# Side-chain replacements in an antibody Fv modelled against a *Phocaeicola vulgatus* protein

The target was a metallo-beta-lactamase domain-containing protein from *Phocaeicola vulgatus*.

Target sequence: MHAILNTFKSGVGDCVFMRLIKDDATFSIMIDCGKYTPEINLFIKEKLHKHIDLLIVTHIDDDHINGVCEMLIAMPEITIGKIFYNCYQLLSGEGAF

Starting Fv, with heavy and light chains each numbered sequentially: VH: QVQLQESGPGLVKPSETLSLTCTVSGFSVSGNLWSWIRQPPGKGLEWIGYIFNDNFANFHSPLKSRVTISVDTSKNQFSLKLSSVTAADTAVYYCAKAEFVYARNRVQPGIIVYWGQGTLVTVSS VL: DIQMTQSPSSLSASVGDRVTITCRASENINDFLAWYQQKQGKAPKLLLYAADNLADGVPSRFSGSGSGTDYTLTISSLQPEDFATYFCQHGFGTTLTFGQGTKLEIK

A model of the two together, with the target as the first chain:
Amino acid sequence: MHAILNTFKSGVGDCVFMRLIKDDATFSIMIDCGKYTPEINLFIKEKLHKHIDLLIVTHIDDDHINGVCEMLIAMPEITIGKIFYNCYQLLSGEGAF
Amino acid sequence: QVQLQESGPGLVKPSETLSLTCTVSGFSVSGNLWSWIRQPPGKGLEWIGYIFNDNFANFHSPLKSRVTISVDTSKNQFSLKLSSVTAADTAVYYCAKAEFVYARNRVQPGIIVYWGQGTLVTVSS
Amino acid sequence: DIQMTQSPSSLSASVGDRVTITCRASENINDFLAWYQQKQGKAPKLLLYAADNLADGVPSRFSGSGSGTDYTLTISSLQPEDFATYFCQHGFGTTLTFGQGTKLEIK
Repeated sequence: MHAILNTFKSGVGDCVFMRLIKDDATFSIMIDCGKYTPEINLFIKEKLHKHIDLLIVTHIDDDHINGVCEMLIAMPEITIGKIFYNCYQLLSGEGAF
Repeated sequence: QVQLQESGPGLVKPSETLSLTCTVSGFSVSGNLWSWIRQPPGKGLEWIGYIFNDNFANFHSPLKSRVTISVDTSKNQFSLKLSSVTAADTAVYYCAKAEFVYARNRVQPGIIVYWGQGTLVTVSS
Repeated sequence: DIQMTQSPSSLSASVGDRVTITCRASENINDFLAWYQQKQGKAPKLLLYAADNLADGVPSRFSGSGSGTDYTLTISSLQPEDFATYFCQHGFGTTLTFGQGTKLEIK
């Protein structure tokens, strides 16, 4: 098993992606995002295939969540396996925020 | 705690632009999802549109060509402009805070949680 | 946009009755269905989201069910304060649409 870390500069706060790879299987993680950009959109489409296994939002200020919300509006077809929200909420099936 | 208050003219002439402002307290207008909904007297609810920050917006398709929603972070307000109004645009207008819904492994800007009290706008000569 | 059709348009019921209101979407909305209550002269209030999740502070006599295109709001034992108009609303994709409403009159 190996990991690929991708960090995208987004101005206010970075967008961090990690892919855990074992054989042909990939587990994708997104950790915060300050601003959603065309570069990040292309990465999600081509490398993540519009799926994130684990979305982590460490804090609800703009530096961490703004680009996540922008992504959700810009790519409504994206699928998310689990959400850790603001360090104390787990959304694994359903919820609102 | 979150409070939303609509303001603007209650009477608008046909063919002119309806313009409303929502003043938000208890929450920053930045980094949240804001929506306008209207209700013609005695009729149902019609969603007009939402905006996240300045750039991420969607609108009810029949209204899209006439609607602008914008955010003013310095005043903690967001606004609605509806151009070329007719009598059919007479309604109670609500500003509201929307929230994302996570279900079925998807996240959609899917519900309206906090509503203003509404303001009647009449389109009449 | 996805159309939402409620049934019935209105009904009358007695305190203590079980009341059911249905909502049909023109296409699959994948459980992105909310219910709202609106009392006369007031703004709507969220009752349920994601088809069957109660919003905070909503009494447990309210429940939701359904999937795909067909959804149901149930009030298990009607109370005097439940006199209102009820709306379903889809929030699937990028747009929102409300049903036409169901007026519930209490005898």

All structures were computed, and every verdict on binding was predicted from how the modelled interface scored, not measured.

## 1. Light N53S

The first candidate, light N53S in CDR-L2, scored level with the starting design, which remained the incumbent. Serine kept the hydrogen bond to target Glu94 but lost asparagine's packing against it. Light Ala50 took up contact with that glutamate, perhaps compensating.

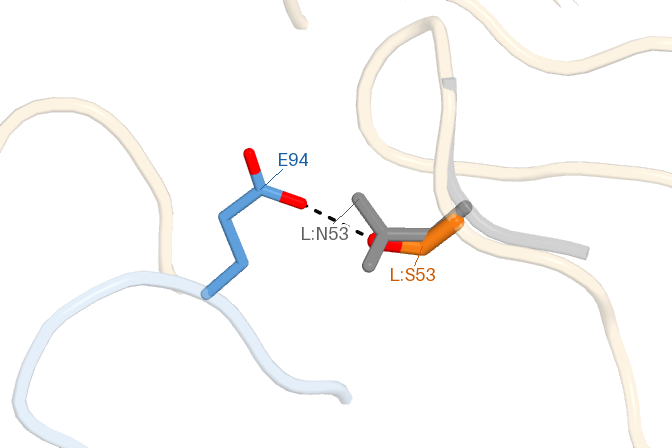
Light N53S beside target Glu94, with the old side chain gray, the new one orange and the target blue. These views use one predicted model apiece and draw its polar contacts as dashes; the description keeps to bonds found in a majority of the models.

## 2. Heavy F52L

Heavy F52L, in CDR-H2, scored above the incumbent and was carried forward. Phenylalanine had lain against Asn66, Cys69, Glu70 and Ile73 on a target helix, and leucine kept all but Asn66. A smaller hydrophobic side chain may have fitted this helical face more comfortably than a rigid ring.

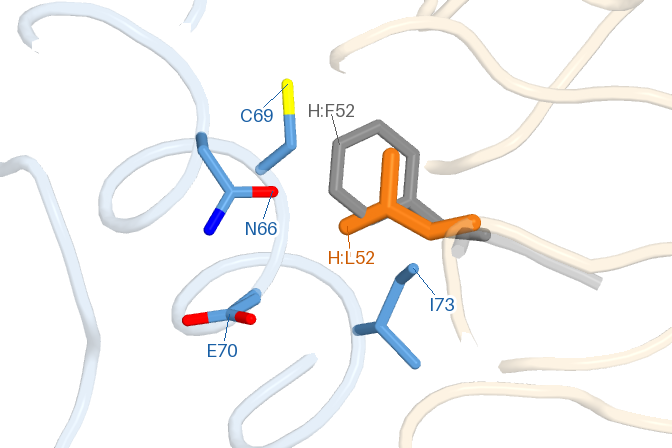
Heavy F52L with target Asn66, Cys69, Glu70 and Ile73.

## 3. Heavy L52Y and F56V

Pairing heavy L52Y with heavy F56V put the candidate below the incumbent. Tyrosine restored packing against target Asn66, but valine reached only target Ile73, where phenylalanine had also covered Glu70. Heavy Asn53 lost its hydrogen bond to that glutamate too. Either CDR-H2 replacement could have been responsible.

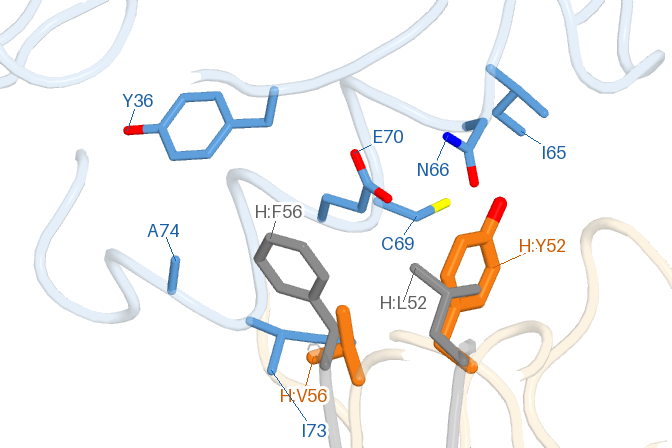
Heavy L52Y and F56V with target Asn66, Cys69, Glu70 and Ile73.

## 4. Heavy L52Y and light T94N

Heavy L52Y, now combined with light T94N in CDR-L3, again scored below the incumbent. Tyrosine hydrogen-bonded to target Asn66 and asparagine to the backbone of target Ile73, while heavy Tyr102 lost contact with target Glu94. Suspicion fell on L52Y, common to both unfavorable pairs, although it was never tested alone.

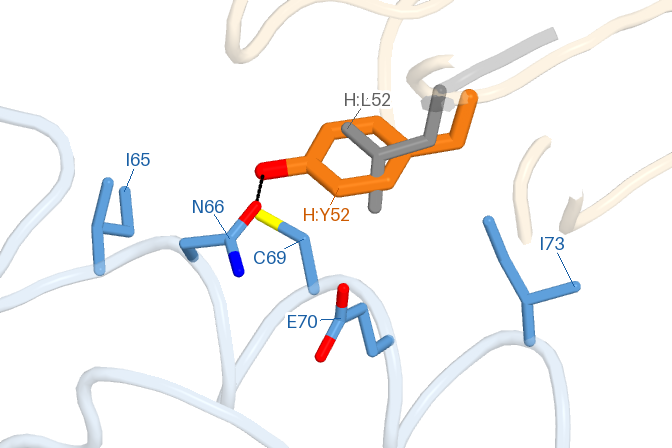
Heavy L52Y with target Ile65, Asn66, Cys69, Glu70 and Ile73.

## 5. Heavy N105G

Heavy N105G, in CDR-H3, made no appreciable difference and was not kept. Asparagine had bonded to target Ile80 backbone to backbone, an interaction that glycine preserved without a side chain.

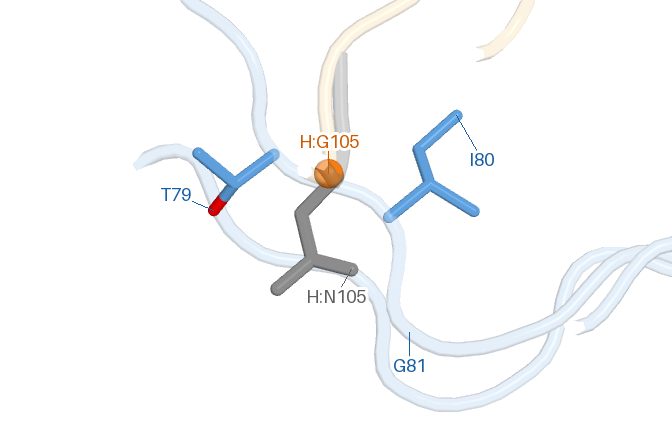
Heavy N105G near target Thr79, Ile80 and Gly81.

## 6. Heavy N105H

Heavy N105H also scored on a par with the incumbent, which stayed. The main-chain bond to target Ile80 persisted, although heavy Tyr102 lost its packing against target Ser92. Side-chain size seemed to matter little here.

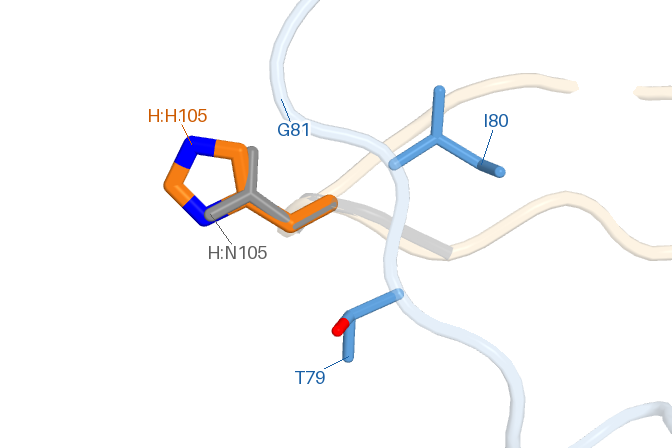
Heavy N105H near target Thr79, Ile80 and Gly81.

## 7. Heavy F56Y and Q108N

The candidate carrying heavy F56Y in CDR-H2 and heavy Q108N in CDR-H3 scored above the incumbent and succeeded it. Tyrosine retained the ring's packing against target Glu70 and Ile73, and asparagine retained the hydrogen bond to the backbone of target Pro76.

The gains lay elsewhere: heavy Arg106 also bonded to that proline's backbone, and heavy Tyr102 settled against target Gly95. The shorter amide may have drawn CDR-H3 closer, but neither replacement could be credited separately.

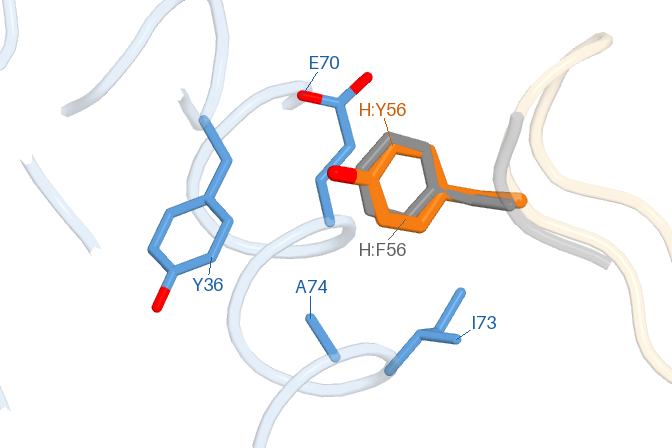
Heavy F56Y with target Tyr36, Glu70, Ile73 and Ala74.

## 8. Heavy N105M

With heavy N105M the score was essentially unchanged, and asparagine was retained. Methionine kept the backbone bond to target Ile80 and added packing against Thr79, while heavy Tyr102 lost its packing against target Gly95. This position again appeared to contribute mainly through its backbone.

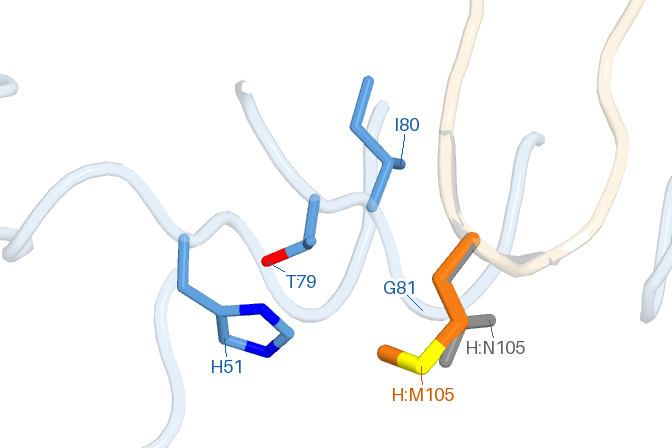
Heavy N105M near target His51, Thr79, Ile80 and Gly81.

## 9. Light Y49G

The framework replacement light Y49G scored above the incumbent and was adopted. Tyrosine had rested on target Gly95 and Ala96, whereas glycine made no persistent contact.

CDR-H3 now met this target loop differently. Heavy Tyr102 exchanged packing against target Gly93, Glu94 and Gly95 for packing against Leu90 and a main-chain bond with Gly93. The backbone of heavy Arg104 also bonded to target Ser92. Removing the ring plausibly gave the loop room to settle against the heavy chain.

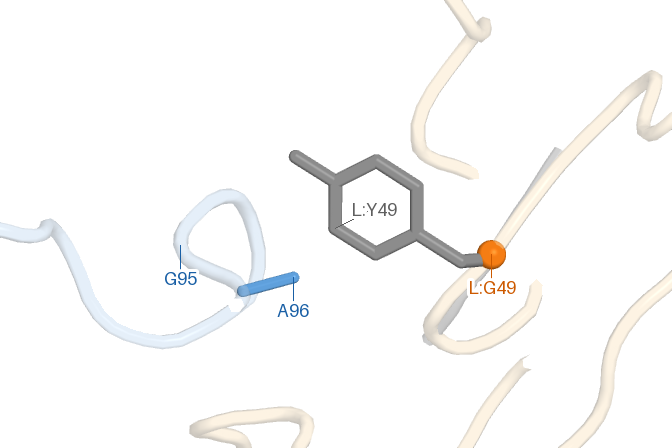
Light Y49G beside target Gly95 and Ala96.

## 10. Heavy F100L and Y102V

Together, heavy F100L and Y102V in CDR-H3 scored far below the incumbent. Phenylalanine had covered target Cys69, Leu72, Ile73 and Phe97, and tyrosine had lain against target Ile83, Leu90, Leu91 and Ser92. The new complex could not be modelled reliably, so its contacts were unknown. The smaller side chains probably left a largely hydrophobic surface underfilled, though their separate effects were unresolved.

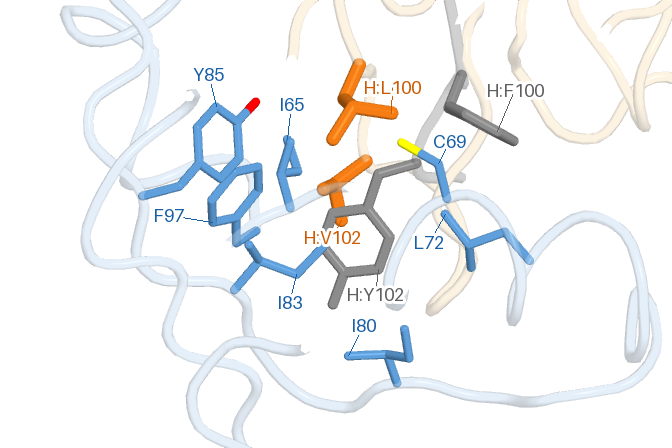
Heavy F100L and Y102V with target Cys69, Leu72, Ile80, Ile83 and Phe97.

## 11. Heavy L52Q

Heavy L52Q fell below the incumbent. Glutamine kept leucine's contact with target Ile73 but gave up Cys69 and Glu70. It bonded to target Asn66, while heavy Asn53 lost its own bond there. New contacts from heavy Tyr50 and Tyr56 apparently could not make up for the lost nonpolar packing.

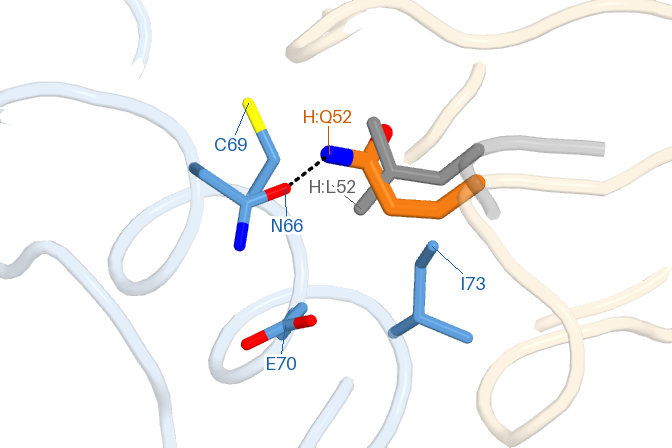
Heavy L52Q with target Asn66, Cys69, Glu70 and Ile73.

## 12. Light A50N

Light A50N, in CDR-L2, roughly matched the incumbent and was set aside. Asparagine touched target Gly93, as alanine had, and added a hydrogen bond to its backbone. That bond may only have repaid the cost of taking the amide out of water.

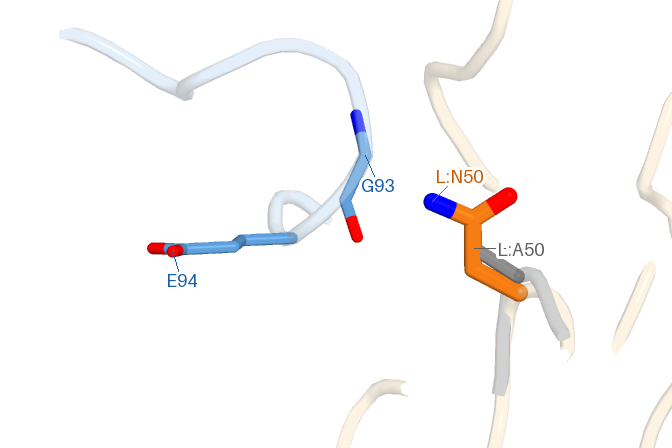
Light A50N beside target Gly93 and Glu94.

## 13. Heavy E99W

Heavy E99W, in CDR-H3, scored about level and was not adopted. Glutamate had touched only target Phe97, whereas tryptophan also reached Tyr88, Leu90 and Ala96. Among other shifts, heavy Tyr102 lost target Leu90 and Leu91, and heavy Asn53 lost its bond to target Asn66. The gains and losses seemed to cancel.

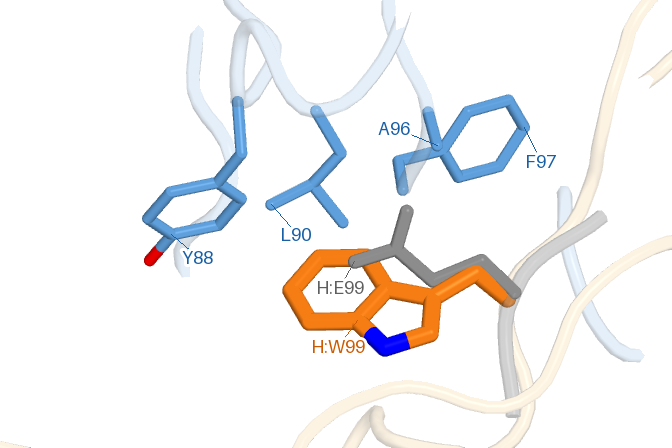
Heavy E99W with target Tyr88, Leu90, Ala96 and Phe97.

## 14. Heavy L52R and V107I

Combining heavy L52R with heavy V107I in CDR-H3 gave a score below the incumbent's. Arginine formed a salt bridge with target Asp62 and a hydrogen bond to Asn66, but lost leucine's packing against Glu70. Isoleucine added target Ile80 to valine's contacts with Leu72 and Phe97.

Meanwhile, heavy Asn53 lost its bond to target Asn66, and heavy Tyr102 its backbone bond with target Gly95. The result was consistent with a preference for leucine at heavy position 52, although V107I may have contributed.

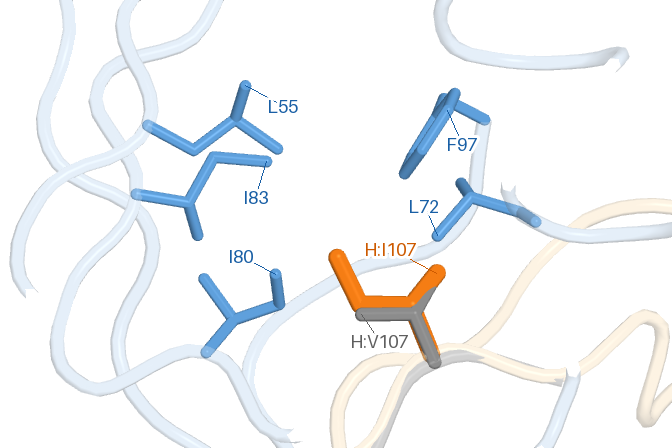
Heavy V107I with target Leu72, Ile80, Ile83 and Phe97.

## 15. Heavy G31A

Heavy G31A, in CDR-H1, left the score much as it was, and glycine stayed. Its backbone bond to target Asp62 gave way to alanine's packing against Asp62 and Asn66, and heavy Asn53 lost its bond to the latter. The exchange appeared roughly even.

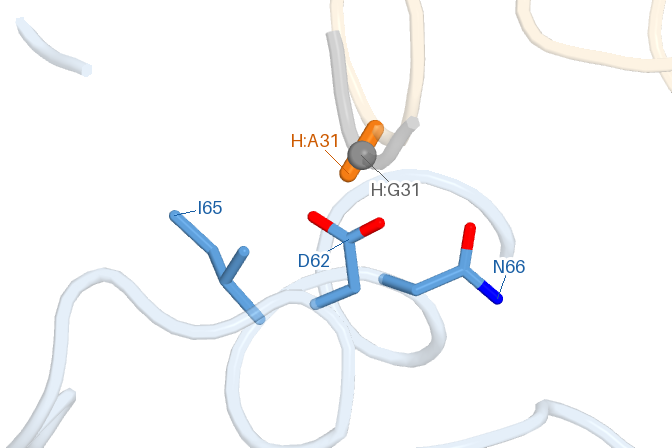
Heavy G31A near target Asp62, Ile65 and Asn66.

## 16. Heavy Y102F

Heavy Y102F scored alongside the incumbent without displacing it. Removing the hydroxyl cost the hydrogen bonds to the backbone of target Ile80 and Gly81. Phenylalanine nevertheless kept the existing packing and main-chain bonds, and rested against target Ile80, to which heavy Asn105 gained a further bond. The ring therefore seemed more important than its hydroxyl.

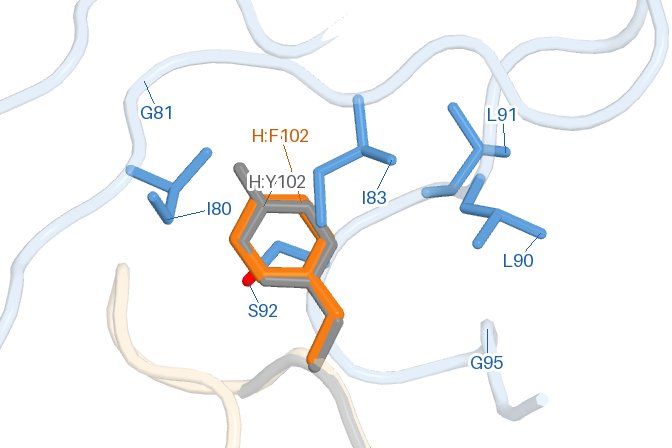
Heavy Y102F with target Ile80, Gly81, Ile83, Leu90, Leu91 and Ser92.

## The resulting design and the target's preferences

The best design was candidate 9, carrying heavy F52L, F56Y and Q108N with light Y49G. It scored far above the starting Fv, and its interface was predicted with confidence.

Final sequence: VH: QVQLQESGPGLVKPSETLSLTCTVSGFSVSGNLWSWIRQPPGKGLEWIGYILNDNYANFHSPLKSRVTISVDTSKNQFSLKLSSVTAADTAVYYCAKAEFVYARNRVNPGIIVYWGQGTLVTVSS VL: DIQMTQSPSSLSASVGDRVTITCRASENINDFLAWYQQKQGKAPKLLLGAADNLADGVPSRFSGSGSGTDYTLTISSLQPEDFATYFCQHGFGTTLTFGQGTKLEIK

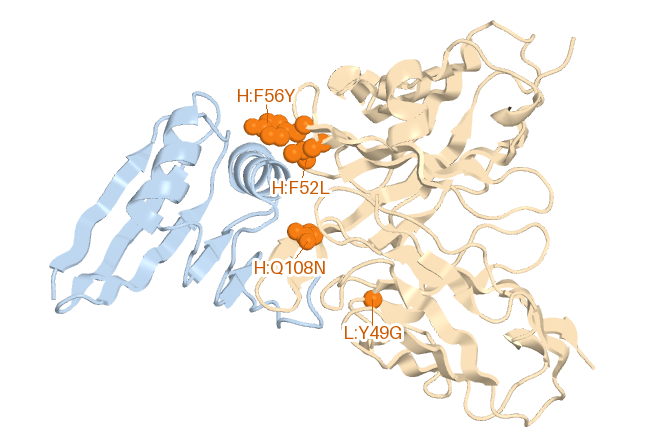
The final complex, with the target pale blue, the binder pale orange and side chains that differ from the start as orange spheres.

The predictions favored an interface centered on CDR-H3. Aromatic rings at heavy positions 100 and 102, supported by heavy Val107, covered target Leu72, Ile73, Ile83, Leu90, Leu91 and Phe97, with backbone hydrogen bonds around them. On the target helix, they favored compact, nonpolar leucine at heavy 52, with heavy Asn53 bonding to target Asn66 and Glu70. Heavy Tyr56 and Asn108 were favored as a pair, and glycine was preferred to tyrosine at light 49. Heavy 105 tolerated every side chain tried.

The predictions argued against shrinking both CDR-H3 rings together and against aromatic, polar or charged residues at heavy 52, although only phenylalanine and glutamine were compared with leucine in isolation. Added contacts at light 50 or heavy 99 did not by themselves improve predicted binding.